Biochemist: The target is elongation factor P from the Patescibacteria group: MIGSNELKPGVFFIYEDQPYQVLETHHLKMQQRRPVVQTKMKNVLNGKLYERNFAQSDLFELADIERQNVKFLYAHTRLPAGRQDEYWFSEENSPAKRFQLSEAVIGDSVKFLKPNTICQALLFNGLVINIELPVKMEFRVVEAPPAIRGDTAQGGVKQVKLENGAQINVPLFINQDDTIRINTESGEYVERVSKS

The starting minibinder is: MSYEEQRQSYRAQLRGLRAILRPIKAEIRALERQLARAGGARAAAIRRQLAAVRARLRAYNRADMQVLIQYMDLEEEHERRQRRRQQQ

The predicted pose of the binder on its target:
Amino acid sequence: MIGSNELKPGVFFIYEDQPYQVLETHHLKMQQRRPVVQTKMKNVLNGKLYERNFAQSDLFELADIERQNVKFLYAHTRLPAGRQDEYWFSEENSPAKRFQLSEAVIGDSVKFLKPNTICQALLFNGLVINIELPVKMEFRVVEAPPAIRGDTAQGGVKQVKLENGAQINVPLFINQDDTIRINTESGEYVERVSKS
Amino acid sequence: MSYEEQRQSYRAQLRGLRAILRPIKAEIRALERQLARAGGARAAAIRRQLAAVRARLRAYNRADMQVLIQYMDLEEEHERRQRRRQQQ
């Protein structure tokens, strides 16, 4: 059981016997009224968005979310018209047990998928409802503009292409074939792991 | 049955199913802990127990999901009727 003041973005909880994920909360204090927690939330089964005001005394069960390590294998893209891209995974300890997820389930994480990445599938009642990547991942830079000489110690960024095809902004000193670390939640460069 | 009576019926069914699911999930976690420490014939026996309990889990998860779908369909239909009444 958790109180409404513990409803923070990303928390999974039960409301009216259905599972929700918290997206945003705002604590409202009005003169001469009890405080409320204004909560924006998503039903994890159908994706519908709701807003509800909860009293600070309200209690909720957490939704029973299981996490399972899975490995991203490959994507089938450029399918015939009307077909969505397919993203194939296996269970970490059962390589023969393959399953497909849609981009809708994967969301923004699709940008940083690369083959053989171990990530976490989130399950409700045995159904995968989301995928979580490692917060930090390493990528090899496959295309980069030449480094600018003489005045590159100051800010400035350039766009590079990663081994998985994604494009991101990096400091000007990053070169082709460098390995860099990226924060997969922010989509931003963190550091260079190794020079080519 | 009225909307509210149907809604309360689905909610009661879900609570009943989840009361069954909780001890099943707890038993699986306990067997998994025991399996991590076991070898040989004991590990094989625990794997057989896990298979049986996991089959029960899958059956009740399917039932819970079926009721959830019906509940969501009821809510969507109710929302459509409310919108239609407000437009008339």
């Amino acid at each position: 059981m958790i109180g409404s003041n513990e409803l923070k973005p990303g928390v999974f909880f039960i409301y009216e016997d259905q599972p929700y994920q918290v997206l945003e909360t705002h604590h409202l204090k009005m003169q001469q009224r009890r405080p409320v927690v204004q909560t924006k939330m998503k039903n994890v089964l159908n994706g519908k968005l709701y807003e509800r005001n909860f009293a600070q005394s309200d209690l909720f069960e957490l939704a029973d979310i299981e996490r399972q390590n899975v490995k991203f294998l490959y994507a089938h893209t450029r399918l015939p018209a009307g077909r969505q891209d397919e993203y194939w995974f296996s269970e970490e300890n059962s390589p023969a047990k393959r399953f497909q997820l849609s981009e809708a389930v994967i969301g923004d994480s699709v940008k940083f998928l690369k083959p053989n990445t171990i990530c976490q599938a989130l399950l409700f009642n045995g159904l995968v409802i989301n995928i979580e990547l490692p917060v930090k991942m390493e990528f090899r830079v496959v295309e980069a503009p030449p480094a600018i000489r003489g005045d590159t110690a100051q800010g400035g960024v350039k766009q590079v292409k990663l081994e998985n095809g994604a494009q991101i902004n990096v400091p000007l000193f990053i070169n082709q074939d460098d390995t860099i670390r990226i924060n997969t939640e922010s989509g931003e460069y963190v550091e260079r792991v190794s020079k080519s | 049955m009225s909307y509210e009576e149907q809604r309360q019926s689905y909610r009661a069914q879900l609570r009943g199913l989840r009361a069954i699911l909780r001890p099943i999930k707890a038993e699986i976690r306990a067997l998994e802990r025991q399996l991590a420490r076991a070898g040989g014939a004991r590990a094989a026996a625990i794997r057989r127990q896990l298979a049986a309990v996991r089959a029960r889990l899958r059956a009740y998860n399917r039932a819970d999901m079926q009721v959830l779908i019906q509940y969501m369909d009821l809510e969507e239909e109710h929302e459509r009727r409310q919108r239609r009444r407000q437009q008339q």

Structural biologist: All structures and binding changes here are computed predictions, not measurements.

Biochemist: Take p.Arg7Asn, p.Arg15Glu and p.Glu75Ile. In the binder's first helix, Arg7 and Arg15 form salt bridges with target Glu16 and Asp17; in its second, Glu75 sits near the like-charged Glu16. Does this variant hold on as well as the start?

Structural biologist: No, predicted binding is far weaker, with no reliable placement on the target. Losing two positive charges beside an acidic loop probably outweighs any relief from removing Glu75.

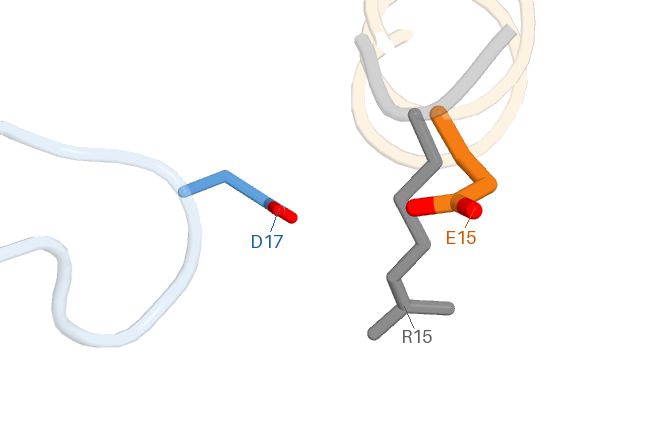
The p.Arg15Glu site beside target Asp17, with the old side chain gray, the new one orange and target residues blue. Here and below, any dashes link polar atoms that lie close in one sampled model; a bond that most other predictions lack is treated as absent in the text.

Biochemist: How do p.Arg11Ala, p.Lys25Arg and p.Glu79Arg look? Arg11 lies against target Glu16 and Asp17, pairing with the latter's charge. Lys25 pairs with target Asp64, and Glu79 grazes target Lys48 and Tyr50.

Structural biologist: Very poor; the predicted complex becomes uncertain. Alanine cannot keep Arg11's salt bridge, but any of the three mutations could contribute.

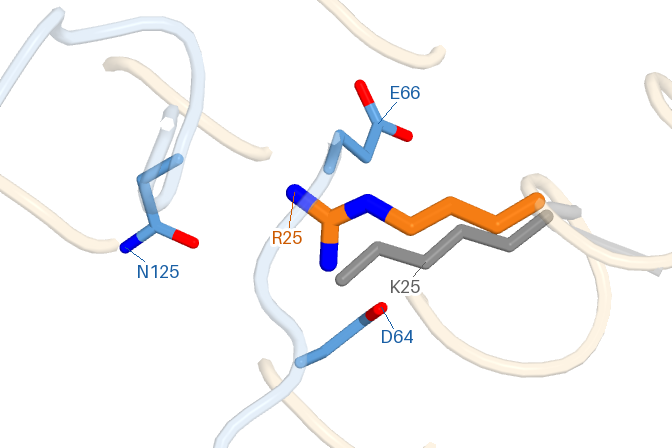
The p.Lys25Arg site, overlaid on the earlier pose, with target Asp64, Glu66 and Asn125.

Biochemist: Tyr71, in the second helix, hydrogen-bonds to the backbone of target Glu16 and rests on target Gln18. Quick sanity check on p.Tyr71His: gain, loss, or wash?

Structural biologist: A large predicted loss, with no dependable binding mode. Histidine is shorter and probably cannot reach the backbone that tyrosine's hydroxyl does.

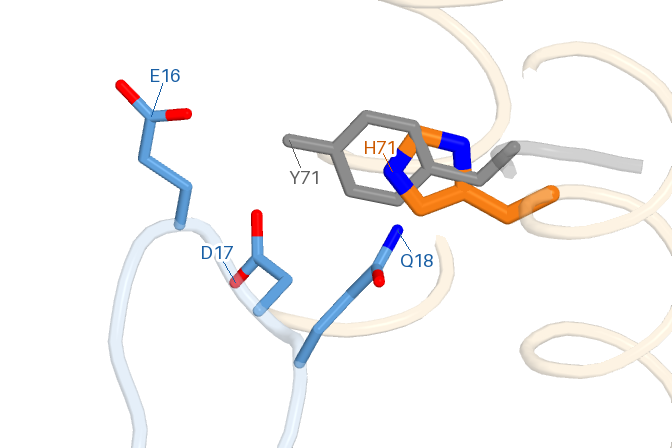
The p.Tyr71His site with target Glu16, Asp17 and Gln18.

Biochemist: Categorise p.Lys25Arg alone, at the first-helix salt bridge to target Asp64.

Structural biologist: Strongly affinity-reducing in the prediction, which settles on no clear arrangement. The charge is preserved, so arginine's broader tip may fit badly, though the contacts don't establish that. This mutation could account for the earlier triple's loss by itself.

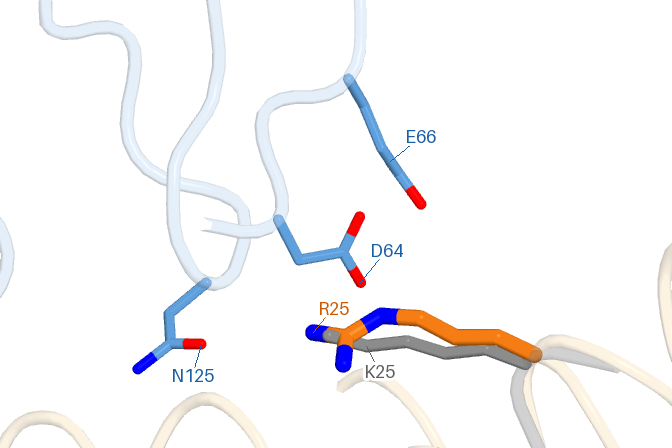
The p.Lys25Arg site, overlaid on the earlier pose, with target Asp64, Glu66 and Asn125.

Biochemist: Leu68 nestles against target Gln18, Leu45 and Phe124, while Glu75 is near target Glu16 and Glu79 skims target Lys48 and Tyr50. Does the binder keep its grip with p.Leu68Phe, p.Glu75Asp and p.Glu79Arg?

Structural biologist: No, it is predicted to hold far less well, and its position is unresolved. Phenylalanine might crowd leucine's site, and Arg79 might repel target Lys48; these effects can't be separated here.

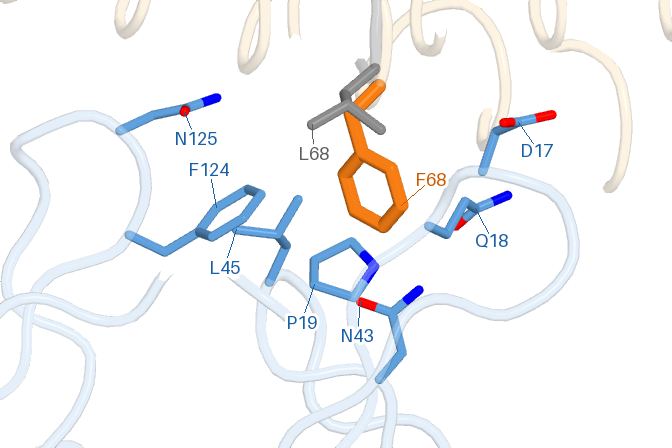
The p.Leu68Phe site, overlaid on the earlier pose, with target residues including Gln18, Leu45 and Phe124.

Biochemist: How does p.Lys25His look, replacing the lysine that pairs with target Asp64?

Structural biologist: Poor; modelled binding deteriorates sharply, without a credible docking. Histidine is short and mostly uncharged. Together with the arginine result, this suggests that both lysine's charge and its slender reach matter.

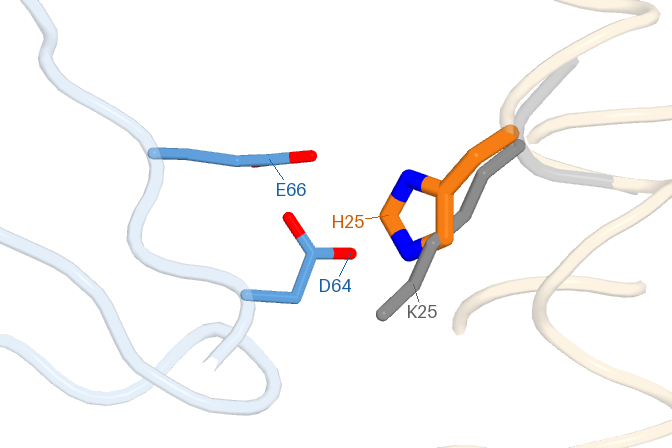
The p.Lys25His site, overlaid on the earlier pose, with target Asp64 and Glu66.

Biochemist: Now p.Arg11Tyr, p.Asp64Thr and p.Tyr71Gln. Arg11 pairs with target Asp17, the binder's Asp64 hydrogen-bonds to target Asn125, and Tyr71 bonds to the target's Glu16 backbone. Gain, loss, or wash?

Structural biologist: A heavy predicted loss, leaving no trustworthy complex. Three polar contacts are at risk together. Glutamine, like histidine, may fall short at position 71, but it isn't isolated here.

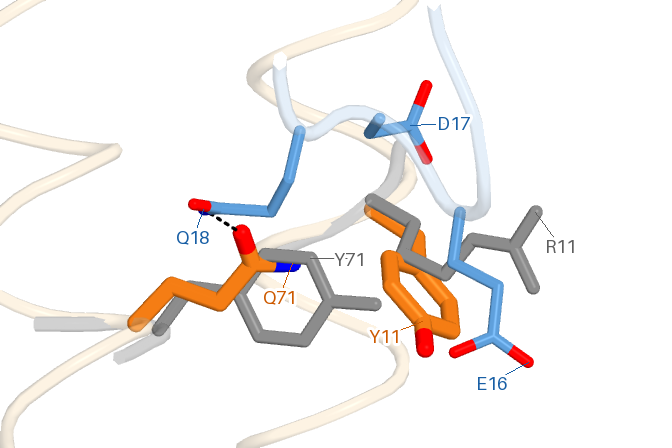
The p.Tyr71Gln and p.Arg11Tyr sites with target Glu16, Asp17 and Gln18.

Biochemist: Arg7 pairs with target Glu16, Arg18 hydrogen-bonds to the backbone of target Asp17, and Arg22 pairs with target Glu61. How would you categorise p.Arg7Met with p.Arg18Lys and p.Arg22Ser?

Structural biologist: Strongly affinity-reducing, as computed, with no convincing placement. The first helix loses two charges facing acidic residues, a plausible cause, and lysine may not reproduce Arg18's bond.

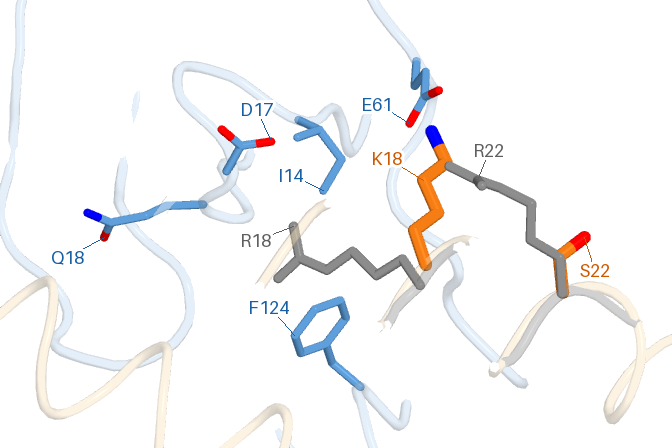
The p.Arg18Lys and p.Arg22Ser sites, overlaid on the earlier pose, with target residues including Asp17 and Glu61.

Biochemist: Glu76, in the second helix, forms a salt bridge with Lys48 on a target strand. Does p.Glu76Asp hold on as well?

Structural biologist: Yes, and the prediction is even better. Aspartate keeps that salt bridge. A shorter side chain may give up less freedom on pairing, but the contacts don't explain the gain. This becomes the best design so far, and the next variants build on it.

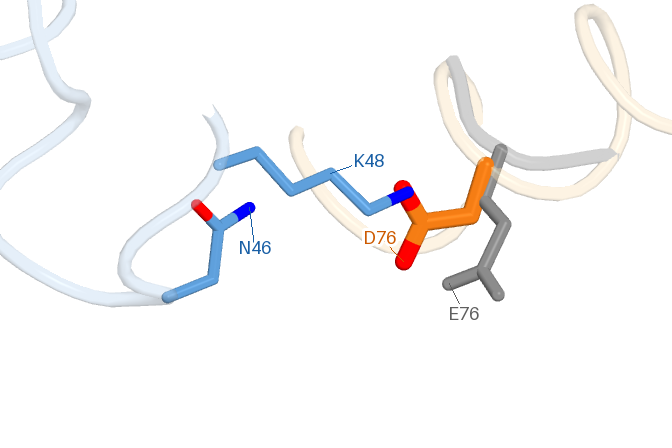
The p.Glu76Asp site with target Asn46 and Lys48.

Biochemist: Met72 lies against Leu45 and Asn46 in a target loop. How does p.Met72Trp look?

Structural biologist: Poor, with much weaker predicted binding. Tryptophan touches target Gln18, Asn43 and Asn46 but loses Leu45. The bulky ring seems to trade a hydrophobic partner for polar ones.

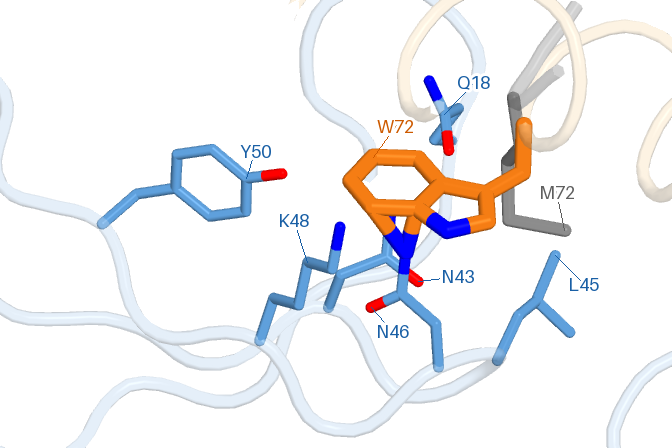
The p.Met72Trp site with target residues including Gln18, Asn43, Leu45 and Asn46.

Biochemist: Leu68 now contacts target Gln18, Pro19, Leu45 and Phe124. Gain, loss, or wash for p.Leu68Phe alone?

Structural biologist: A large predicted loss, with the binder's position in doubt. Both side chains are hydrophobic, so shape is the likely problem: a rigid ring may not fit among those neighbours.

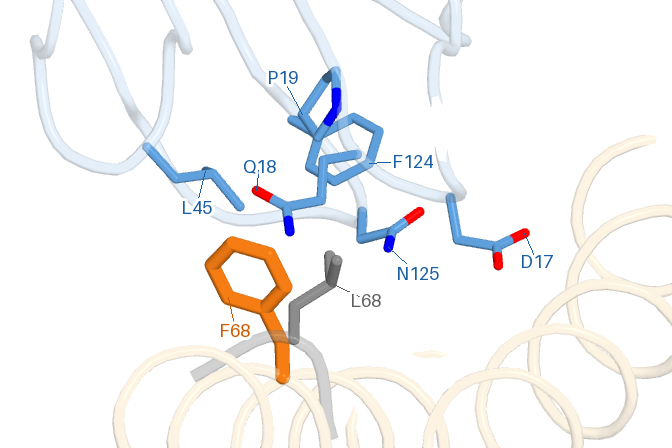
The p.Leu68Phe site with target residues including Gln18, Pro19, Leu45 and Phe124.

Biochemist: Categorise p.Arg7Ala, p.Arg15Met and p.Asn61Tyr together. The arginines pair with target Glu16 and Asp17, and the binder's Asn61 leans on target Asn125.

Structural biologist: Markedly affinity-reducing in the prediction, with no stable answer for where it binds. Stripping charge from the acidic loop's partners is again a suspect, though tyrosine could also crowd target Asn125.

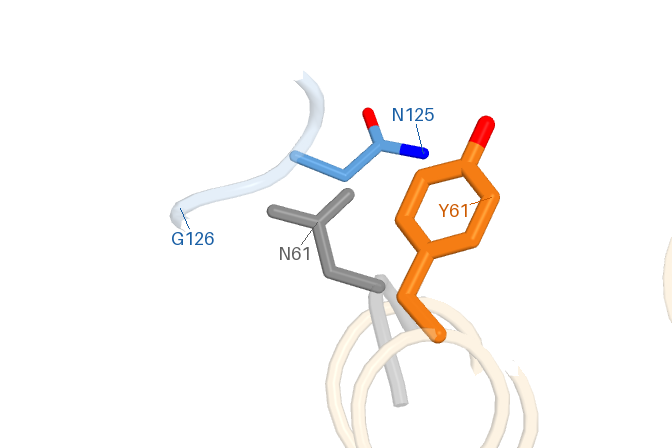
The p.Asn61Tyr site with target Asn125 and Gly126.

Biochemist: Met65, in the second helix, touches target Leu45, Asn125 and Leu127. Does p.Met65Ile hold on as well?

Structural biologist: Yes, about as well, by prediction. Isoleucine keeps target Asn125 and Leu127 but loses Leu45. Meanwhile, binder Lys25 gains a hydrogen bond to target Asn125 and stops packing against target Asp64. The changes may offset each other, and the best design so far keeps methionine.

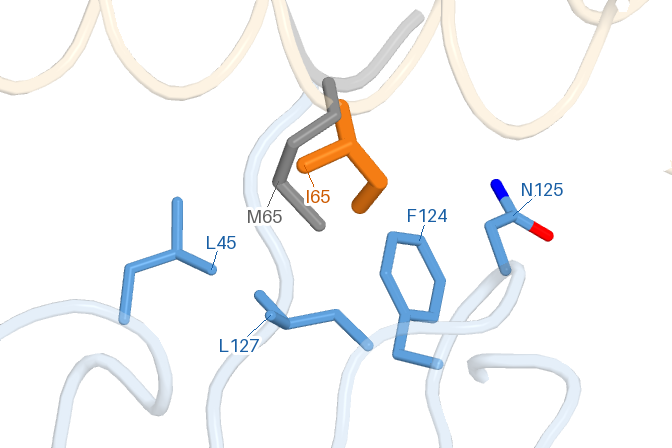
The p.Met65Ile site with target Leu45, Phe124, Asn125 and Leu127.

Biochemist: How does p.Arg18Asn look, given Arg18's hydrogen bond to the backbone of target Asp17?

Structural biologist: Poor; predicted binding declines and the binder sits differently. Asparagine hydrogen-bonds to target Tyr15 and Glu16 and touches target Arg52. Those contacts don't compensate, perhaps because arginine's reach and charge support the original orientation.

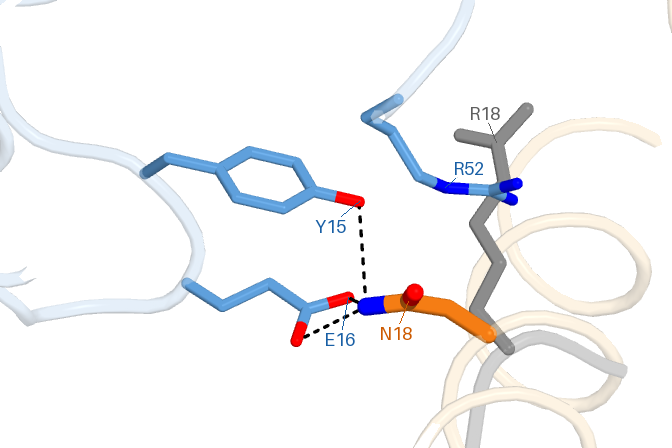
The p.Arg18Asn site, with the two binders superposed, beside target Tyr15, Glu16 and Arg52.

Biochemist: Leu14, in the first helix, rests against target Asp17. Is p.Leu14Arg a gain, loss, or wash?

Structural biologist: A large predicted loss, with no well-defined complex. An extra positive charge might seem suited to aspartate, but binder Arg11, Arg15 and Arg18 already surround it. Another long cation probably brings crowding and repulsion.

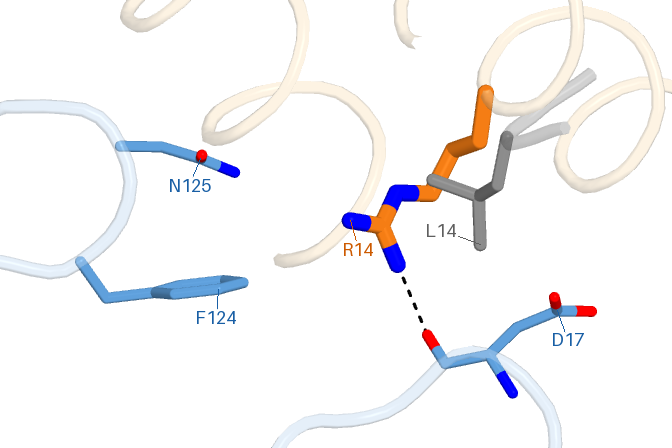
The p.Leu14Arg site with target Asp17, Phe124 and Asn125.

Biochemist: Categorise p.Tyr71His with Asp76 in place. Tyr71 still bonds to the backbone of target Glu16 and touches target Gln18.

Structural biologist: Again strongly affinity-reducing in the prediction, and the docking is uncertain. The gain at position 76 apparently cannot make up for losing tyrosine's reach.

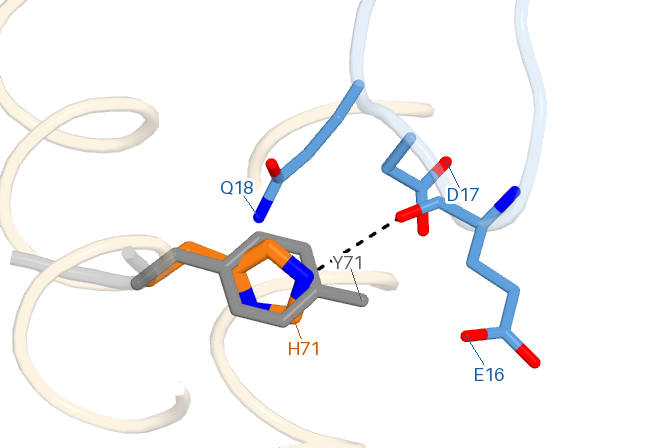
The p.Tyr71His site with target Glu16, Asp17 and Gln18.

Biochemist: Arg7 pairs with target Glu16, Leu68 sits among target Gln18, Pro19, Leu45 and Phe124, and Met72 meets target Leu45 and Asn46. Does the binder still hold on with p.Arg7Glu, p.Leu68Asp and p.Met72Leu?

Structural biologist: No, predicted binding is far worse, with no reliable arrangement. Glu7 would face a like charge, and Asp68 would put a charge in a largely hydrophobic patch. Either could mask whatever Leu72 does.

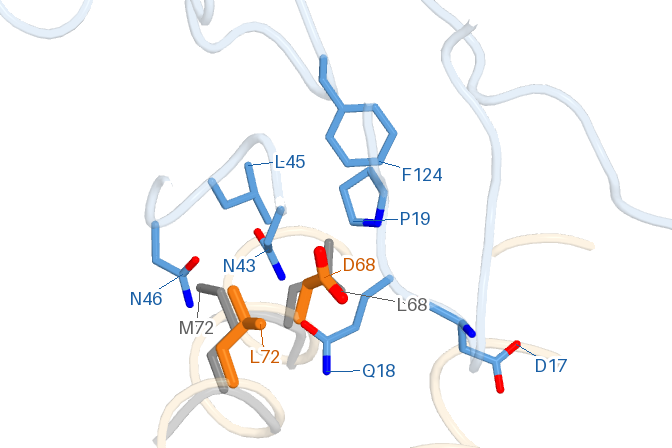
The p.Leu68Asp and p.Met72Leu sites, overlaid on the earlier pose, with target residues including Leu45, Asn46 and Phe124.

Biochemist: How do p.Leu14Ala, p.Ile69Leu and p.Met72Ile look? Leu14 touches target Asp17, Ile69 has no consistent target contact, and Met72 meets target Leu45 and Asn46.

Structural biologist: Promising: predicted binding improves, and all three are kept. Ile72 retains target Leu45 and Asn46 and adds Gln18. Ala14 only brushes target Asp17, and Leu69 still has no regular partner.

Binder Arg15 now packs against target Asp17. Arg18 exchanges its backbone bond for a salt bridge with that aspartate and touches target Ile14, while binder Glu75 no longer sits close to target Glu16. Alanine may make room for the arginines and isoleucine may fit more snugly, but no single mutation can be credited.

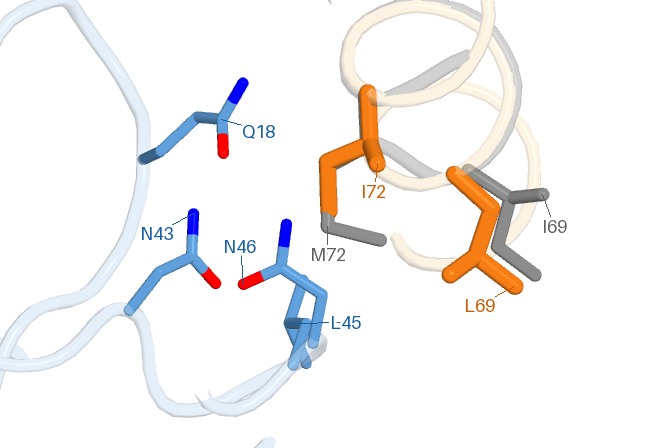
The p.Met72Ile and p.Ile69Leu sites with target Gln18, Asn43, Leu45 and Asn46.

Biochemist: Which design is best overall?

Structural biologist: The one carrying p.Leu14Ala, p.Ile69Leu, p.Met72Ile and p.Glu76Asp, which has a confidently modelled interface and far better predicted binding than the start: MSYEEQRQSYRAQARGLRAILRPIKAEIRALERQLARAGGARAAAIRRQLAAVRARLRAYNRADMQVLLQYIDLEDEHERRQRRRQQQ

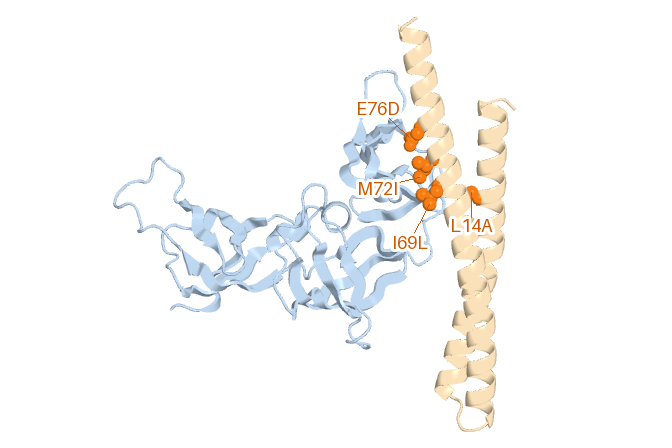
The final complex, with the target pale blue, the binder pale orange and side chains that differ from the start as orange spheres.

Biochemist: What does this target want from a binder?

Structural biologist: The predictions favor a positive first helix facing the target's acidic loops. Binder Arg7 meets target Glu16; Arg11, Arg15 and Arg18 meet target Asp17; Arg18 and Arg22 meet target Glu61; and Lys25 meets target Asp64. Among those arginines, only Arg18 is changed alone, so the others' individual importance is less certain. Position 25 favors lysine over arginine or histidine, and position 14 accommodates alanine but not another arginine.

On the second helix, they favor medium-sized hydrophobic side chains around target Leu45, Phe124 and Leu127: methionine or isoleucine at 65, leucine at 68, and isoleucine at 72 in the combination tried. Polar contacts flank these, with binder Asn61 and Asp64 at target Asn125, Tyr71 reaching the target's Glu16 backbone, and Asp76 pairing with target Lys48.

They argue against bulky rings at 68 and 72, shortening Tyr71 or Arg18, and removing positive charge opposite the acidic loops.